Reshaping a nanobody against the transcriptional activator DhaS

An arginine stood out on a helix near the N-terminus of DhaS, the HTH-type dhaKLM operon activator from Eubacteriales, in a site otherwise rich in alanine and threonine. All structures and binding outcomes here were computed, not measured.

Target: MPTSKLTKRALAASIATLLEKKPLDRITIKDITDECGVTRNTFYYHFQDVYDLLSYIFREQADMMLREYAGGEDWKDFFLNILTYLNENRKMIENVYYSIRQEELETYIKKVVGMYALQIIEIQTKDMDVDELAKKTVADFYHNAFVGATLQWIKEGMKTEPELLADLYNSMFQGTVKAAIASAERVMAK

Starting nanobody: QVQLQESGGGLVQPGGSLRLSCAASGDFPSILGYGWYRQSPGKQRELVATIFNTGAREHVYSVKGRFTISRENAKNAWYLQMNSLKPEDTGVYYCHAAAADDRESWGQGTQVTVSS

Backbone model:
Amino acid sequence: MPTSKLTKRALAASIATLLEKKPLDRITIKDITDECGVTRNTFYYHFQDVYDLLSYIFREQADMMLREYAGGEDWKDFFLNILTYLNENRKMIENVYYSIRQEELETYIKKVVGMYALQIIEIQTKDMDVDELAKKTVADFYHNAFVGATLQWIKEGMKTEPELLADLYNSMFQGTVKAAIASAERVMAK
Amino acid sequence: QVQLQESGGGLVQPGGSLRLSCAASGDFPSILGYGWYRQSPGKQRELVATIFNTGAREHVYSVKGRFTISRENAKNAWYLQMNSLKPEDTGVYYCHAAAADDRESWGQGTQVTVSS
Repeated sequence: MPTSKLTKRALAASIATLLEKKPLDRITIKDITDECGVTRNTFYYHFQDVYDLLSYIFREQADMMLREYAGGEDWKDFFLNILTYLNENRKMIENVYYSIRQEELETYIKKVVGMYALQIIEIQTKDMDVDELAKKTVADFYHNAFVGATLQWIKEGMKTEPELLADLYNSMFQGTVKAAIASAERVMAK
Repeated sequence: QVQLQESGGGLVQPGGSLRLSCAASGDFPSILGYGWYRQSPGKQRELVATIFNTGAREHVYSVKGRFTISRENAKNAWYLQMNSLKPEDTGVYYCHAAAADDRESWGQGTQVTVSS
């Protein structure tokens, strides 16, 4: 039944709209259902609570982004699209960041940023015979750096423009990743 | 029962534009969302865009920035403005409307062909 997917998406759109206006801790299930004209029973048929709905929103956004960018070498645009989504939805993102459910936002960022770091590593090493522990260690290092940098950017109010931030991080990551792998492999050889 | 009729399809060059229209008639009072779907040759029908009764809009990533869904409450109609069309956009486009209680209606489809 395609209408159950539509109802989930309508509830998601309602809370996103409400988060532009007020903080998450002031949003009730009644507010959400009134916004899109459904009953509380309809909400509970799909979601256990508001936080389950938030998890749905971030999961669906991550899946959409990853599906659209699978296999491409134009990963600069992928990271830019992550930052652009966050910036275009600033009020929602800030409300979640400062809520008791900050972890939902962090999980989304880790998922999409993890794929970005992994894809760059795979592209840069496709013609190399690289120790797997060295490759994994370098991938984890950059993954944590990008996640941390993105979360700090959100905390500071997203002041740097997404295009500039994406250019800086893409340049540093792509320009240094082979050297980082070579450094890790020198350790493994000892 | 609500009946949906698409119009505005046709043949267009790559980079061109089309505007699809969906007109609804009949009694369908609890519509939650209004949509456009497409079916490309050899593929399953897929969502393109939705506008909810709240006015909120969703577009799938492949058409974001190029397509815009809109709704005209007074005419019981909604539209898909398609700009910068690509050969990949070729397919049969269906309008769709649904309520939370599982009632839904589909149009019969309109062909959009983007030929190089």

Numbering runs sequentially along each chain. Substituted residues belong to the nanobody, and their contact partners to the target. Each mutant was made from the baseline, the best design so far.

1. Thr50→His replaced a CDR2 hydrogen bond partner of target Arg9. In CDR3, Arg103→Ser changed a residue without steady contact, and Glu104→Ser one lying against Thr3. Predicted affinity turned out far lower, and the mutant could not be placed reliably. Histidine may have fitted poorly beside the arginine.

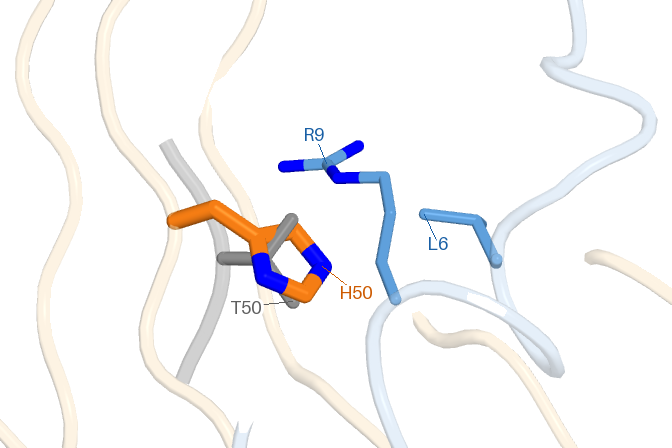
Thr50→His near target Leu6 and Arg9, with the old side chain gray, the new one orange and target residues blue. These views use one predicted model apiece and draw its polar contacts as dashes; only those that persist from model to model count as bonds in the text.

2. Phe52→Met replaced a CDR2 ring resting on Leu6, Arg9, Ala10 and Ala13. It came with Ala100→Asn, where alanine grazed Thr7 and Val38, and Arg103→His. The model indicated severely impaired binding and no dependable arrangement. Flexible methionine may have been a poor replacement for a flat ring against this helix.

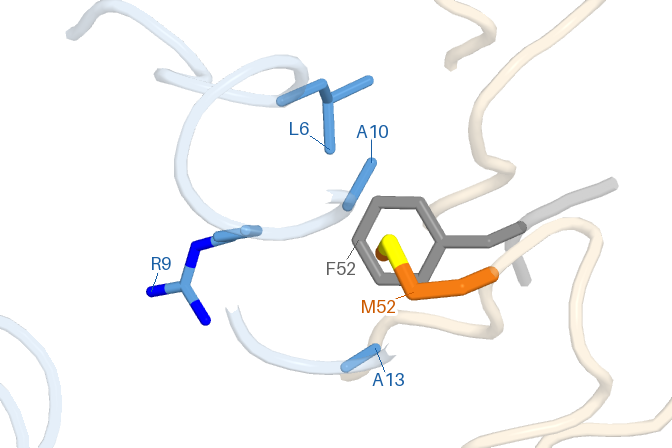
Phe52→Met with target Leu6, Arg9, Ala10 and Ala13.

3. Leu32→Phe enlarged a CDR1 residue nestled among Thr7, Ala10, Cys36 and Val38, while Thr50→Asn and Phe52→Leu altered the contacts around Arg9. The model estimated greatly diminished binding, with no trustworthy placement. Changing several established contacts together left the cause unclear.

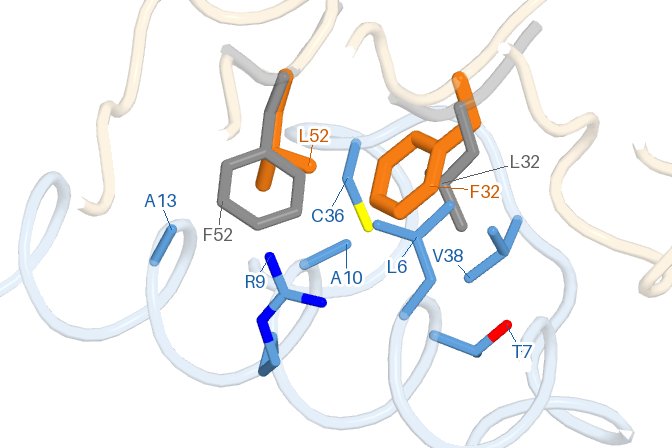
Leu32→Phe and Phe52→Leu, laid onto the earlier pose, with target Leu6, Arg9, Ala10 and Val38.

4. Leu32→Val shortened that CDR1 residue. In CDR3, Ala98→Tyr replaced a light contact with Thr3 and Leu6, and Asp102→Tyr a hydrogen bond to Thr3. Predicted binding fell below the baseline. Both tyrosines met Thr3 and Thr7, and Tyr98 also reached Leu6 and hydrogen-bonded to Thr7. However, Val32 only brushed its neighbours and the nanobody's Phe52 lost Leu6, which may have outweighed those gains.

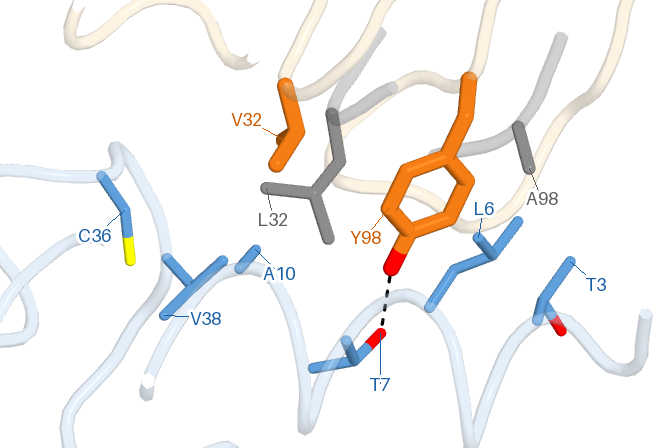
Leu32→Val and Ala98→Tyr with target Thr3, Leu6, Thr7 and Val38.

5. Phe52→Arg replaced the ring, Asn53→Phe a hydrogen bond donor to the Cys36 backbone, and Ala56→Lys a faint Ala13 contact. This mutant's predicted binding was far weaker, and its position unresolved. Added positive charge near target Arg9 was one plausible cause.

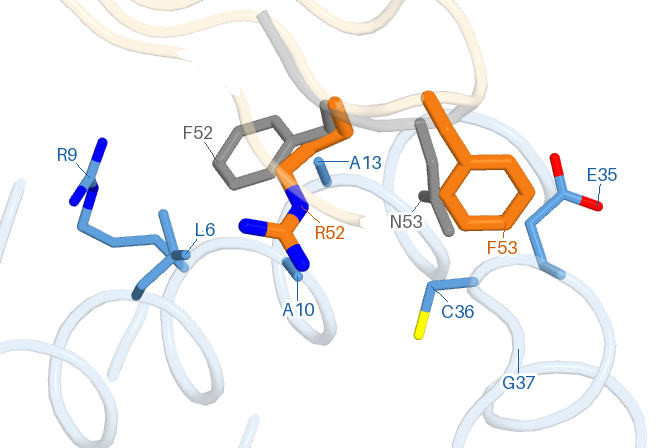
Phe52→Arg and Asn53→Phe, laid onto the earlier pose, with target Arg9, Ala13 and Cys36.

6. Gly33→Lys and Ala99→Arg enlarged residues that skimmed Leu6 and Thr3, respectively, and Asp102→Leu removed the Thr3 hydrogen bond. The changes seemed to hurt predicted binding badly, leaving no credible complex. The long, charged side chains may have lacked room.

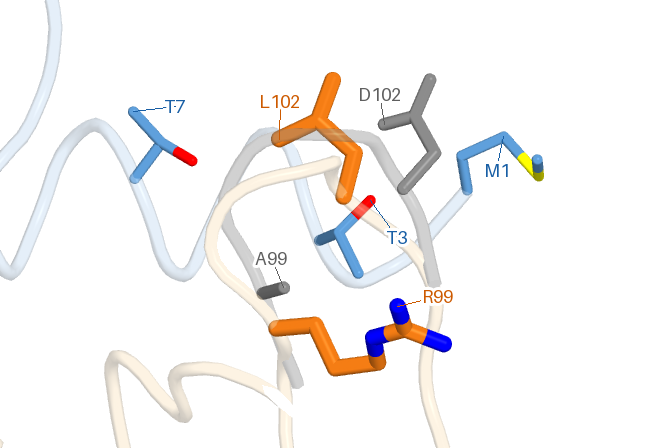
Asp102→Leu and Ala99→Arg, laid onto the earlier pose, with target Met1, Thr3 and Thr7.

7. Thr54→Val removed a CDR2 hydroxyl beside Glu35 and Cys36. Ala98→Leu enlarged the residue near Thr3 and Leu6, and Asp102→Glu lengthened the acid bonded to Thr3. Predicted affinity came out higher, and this became the baseline. The pose shifted: Val54 met Ala13 and Glu35, Leu98 lay against Leu6, and Glu102 hydrogen-bonded to Thr7 and His46. The nanobody's Thr50 lost its Arg9 bond, while its Leu47 reached Met1 and its Glu104 bonded to Thr3. Better nonpolar contact and the acid's longer reach probably contributed, though neither was tested alone.

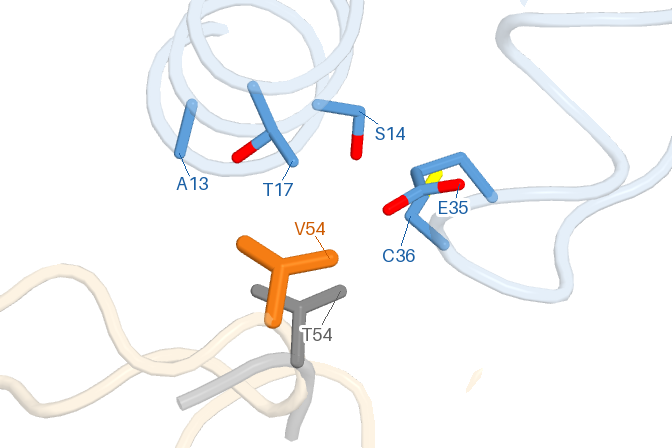
Thr54→Val with target Ala13, Glu35 and Cys36.

8. Leu32→Val again shortened the residue by Ala10 and Val38. Ala100→Ser altered a slight contact with Gly37, Val38 and Thr42, and Glu102→Leu replaced the partner of Thr7 and His46. The model returned impaired binding. Val32 touched only Gly37, Ser100 stayed marginal, and Leu102 rested on Thr7 and Thr42. Lost hydrogen bonds and thinner CDR1 packing were both likely costs.

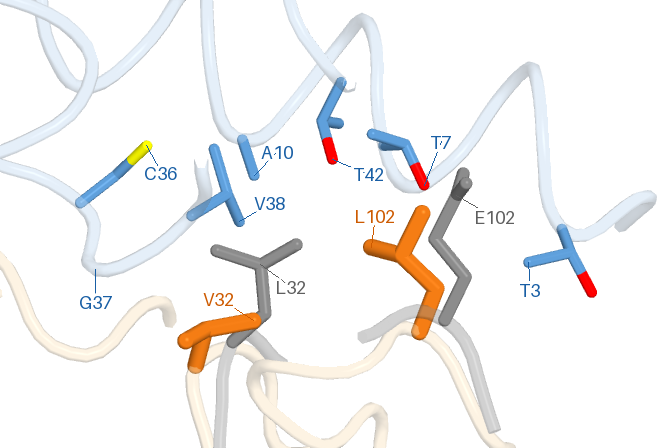
Glu102→Leu and Leu32→Val with target Thr7, Gly37, Val38 and Thr42.

9. Val54→Leu enlarged the residue against Ala13 and Glu35, Ala100→Leu the one near Val38, and Glu102→Gln neutralized the partner of Thr7 and His46. Estimated binding dropped sharply. The nanobody sat differently, with Leu54 on Ala12, Leu100 skimming the area around Ala13 and Cys36, and Gln102 just reaching Val38. Extra bulk or lost charge may have disfavored the earlier pose.

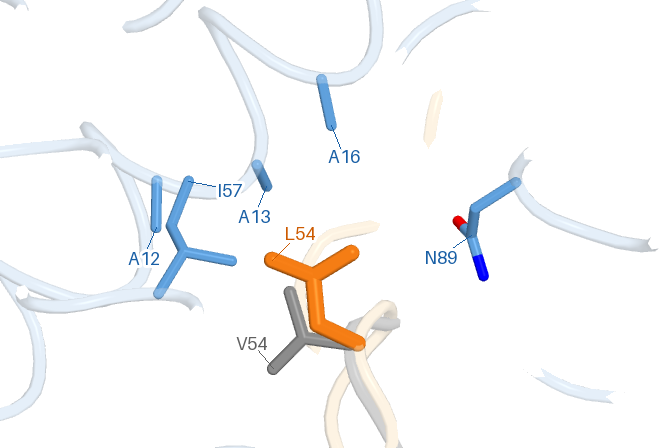
Val54→Leu, with the old binder laid onto the new pose, near target Ala12, Ala13 and Ala16.

10. In CDR1, Ser30→Lys and Gly33→Ala changed residues without steady contacts, while Leu32→Ile reshaped the one among Thr7, Ala10, Cys36 and Val38. Predicted binding rose above the baseline, and all three were carried forward. Lys30 lay against Gly37, Ile32 against Val38 and Ala33 against Leu6. The nanobody's Leu98 gained Thr3, although its Leu47 contact and Glu104 hydrogen bond disappeared. The loop probably gained by covering both the helix and the Gly37–Val38 turn.

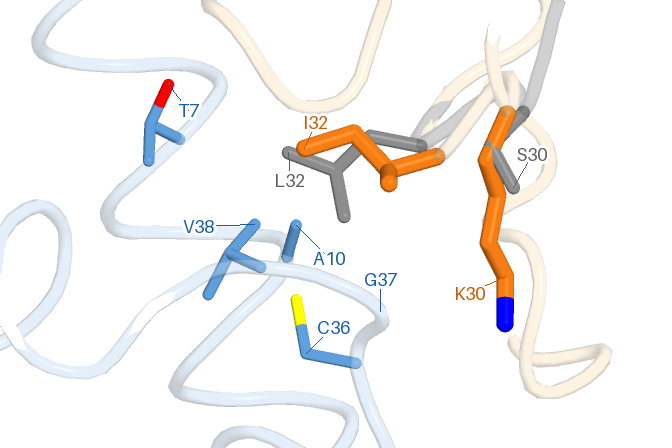
Leu32→Ile and Ser30→Lys with target Cys36, Gly37 and Val38.

11. Arg57→Thr in CDR2 and Arg103→Leu changed residues lacking steady contacts, and Glu104→Asp shortened the acid against Thr3. Computed binding was about on par with the baseline, which stayed. Asp104 kept Thr3 and the other two remained disengaged, suggesting that neither arginine mattered much.

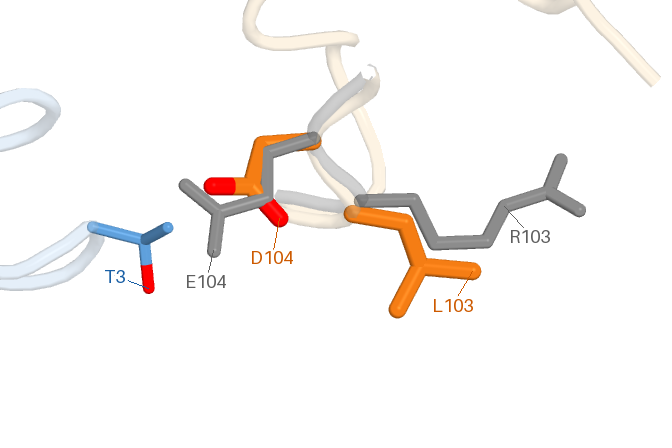
Glu104→Asp and Arg103→Leu with target Thr3.

12. Ala56→Phe enlarged a faint Ala13 contact, Leu98→Ala trimmed the residue on Thr3 and Leu6, and Glu102→Asp shortened the partner of Thr7 and His46. In the model, these changes hurt binding greatly. Phe56 met Ala13, but Ala98 kept little contact, Asp102 bonded to Thr3 and Ser4 instead, and the nanobody's Ile32 traded Val38 for Thr7 and Ala10. Reversing two earlier CDR3 substitutions probably weakened that loop's hold.

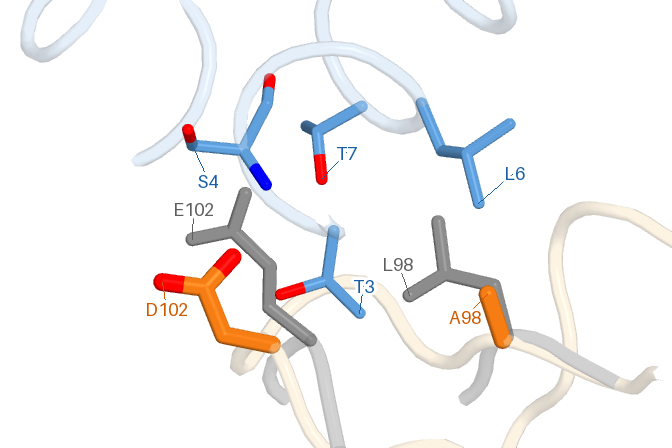
Glu102→Asp and Leu98→Ala, with the old binder laid onto the new pose, near target Thr3, Ser4, Leu6 and Thr7.

13. Ile32→Leu altered the Val38 contact, Ala99→Tyr enlarged a residue now without steady contact, and Glu104→Asp shortened the acid by Thr3. Predicted affinity was essentially unchanged, so the baseline stood. Leu32 touched Cys36 and Val38, Asp104 kept Thr3, and Tyr99 found no lasting partner, so its bulk apparently added nothing.

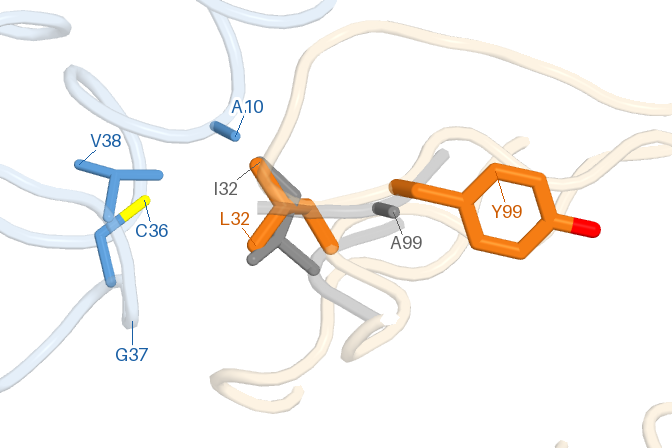
Ile32→Leu and Ala99→Tyr with target Cys36 and Val38.

14. Lys30→Ile replaced the residue against Gly37, alongside Ile32→Leu by Val38 and Glu104→Asp by Thr3. The model showed roughly unaltered binding, and the baseline stayed. Ile30 kept Gly37, suggesting that lysine's charge was dispensable. Leu32 spread over Thr7, Ala10, Cys36 and Val38 without evident benefit.

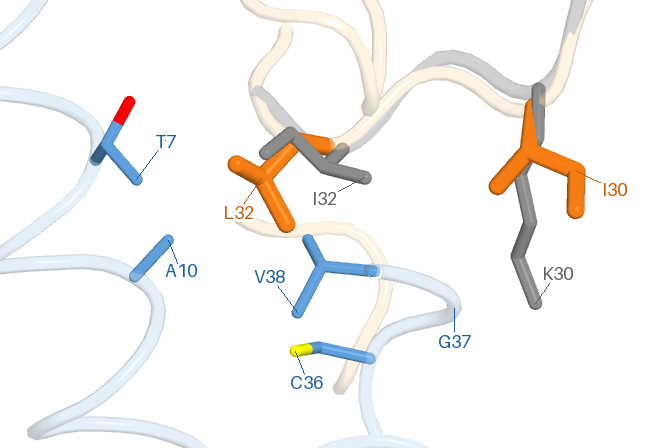
Ile32→Leu and Lys30→Ile with target Ala10, Cys36, Gly37 and Val38.

15. Glu58→Leu removed a CDR2 salt bridge to Arg9, Glu102→Leu the bonds to Thr7 and His46, and Glu104→His the acid against Thr3. The model estimated diminished binding. The new residues touched Arg9, Thr42 and Thr3, respectively, while the nanobody's Lys30 and Ile32 lost Gly37 and Val38. Nonpolar contact apparently could not replace the polar pairings.

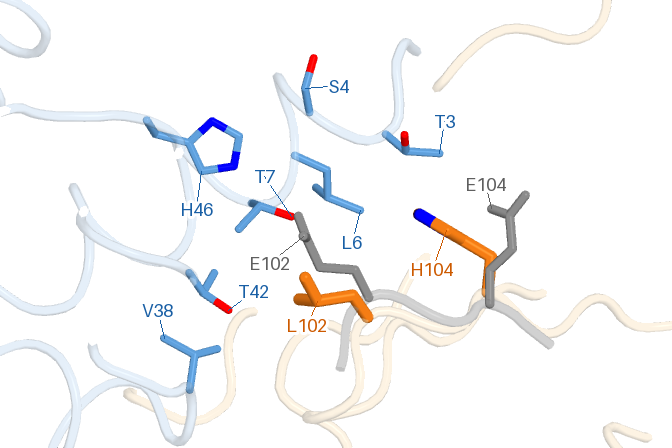
Glu102→Leu and Glu104→His with target Thr3, Thr7, Thr42 and His46.

Mutant 10 was the best overall, carrying Ser30→Lys, Leu32→Ile, Gly33→Ala, Thr54→Val, Ala98→Leu and Asp102→Glu. Its predicted binding was far better than the starting nanobody's, with moderate confidence in the interface.

Final nanobody: QVQLQESGGGLVQPGGSLRLSCAASGDFPKIIAYGWYRQSPGKQRELVATIFNVGAREHVYSVKGRFTISRENAKNAWYLQMNSLKPEDTGVYYCHALAADERESWGQGTQVTVSS

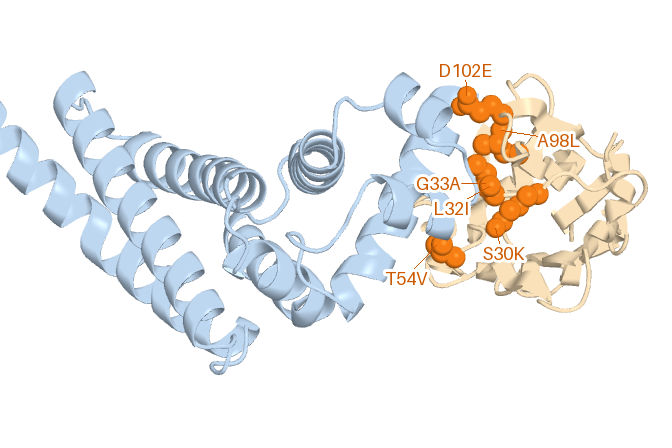
The final complex, with the target pale blue, the nanobody pale orange and side chains that differ from the start as orange spheres.

Every mutant combined substitutions, so preferences at single positions remained inferences. The predictions favored a nonpolar face against the target helix from Thr3 to Ala13: Phe52 centrally, with Ala33, Val54 and Leu98 around it. They favored isoleucine or leucine at nanobody position 32 for target Val38, and lysine or isoleucine at position 30 for Gly37. Among polar contacts, they favored Glu58 facing target Arg9 and Glu102 reaching Thr7 and His46, while either acid served at position 104. Nanobody positions 57 and 103 appeared tolerant. The changes to avoid, judging by the mutants predicted to bind worse, were replacing Phe52 or Glu102, shrinking position 32 to valine, and putting long positive side chains against the helix.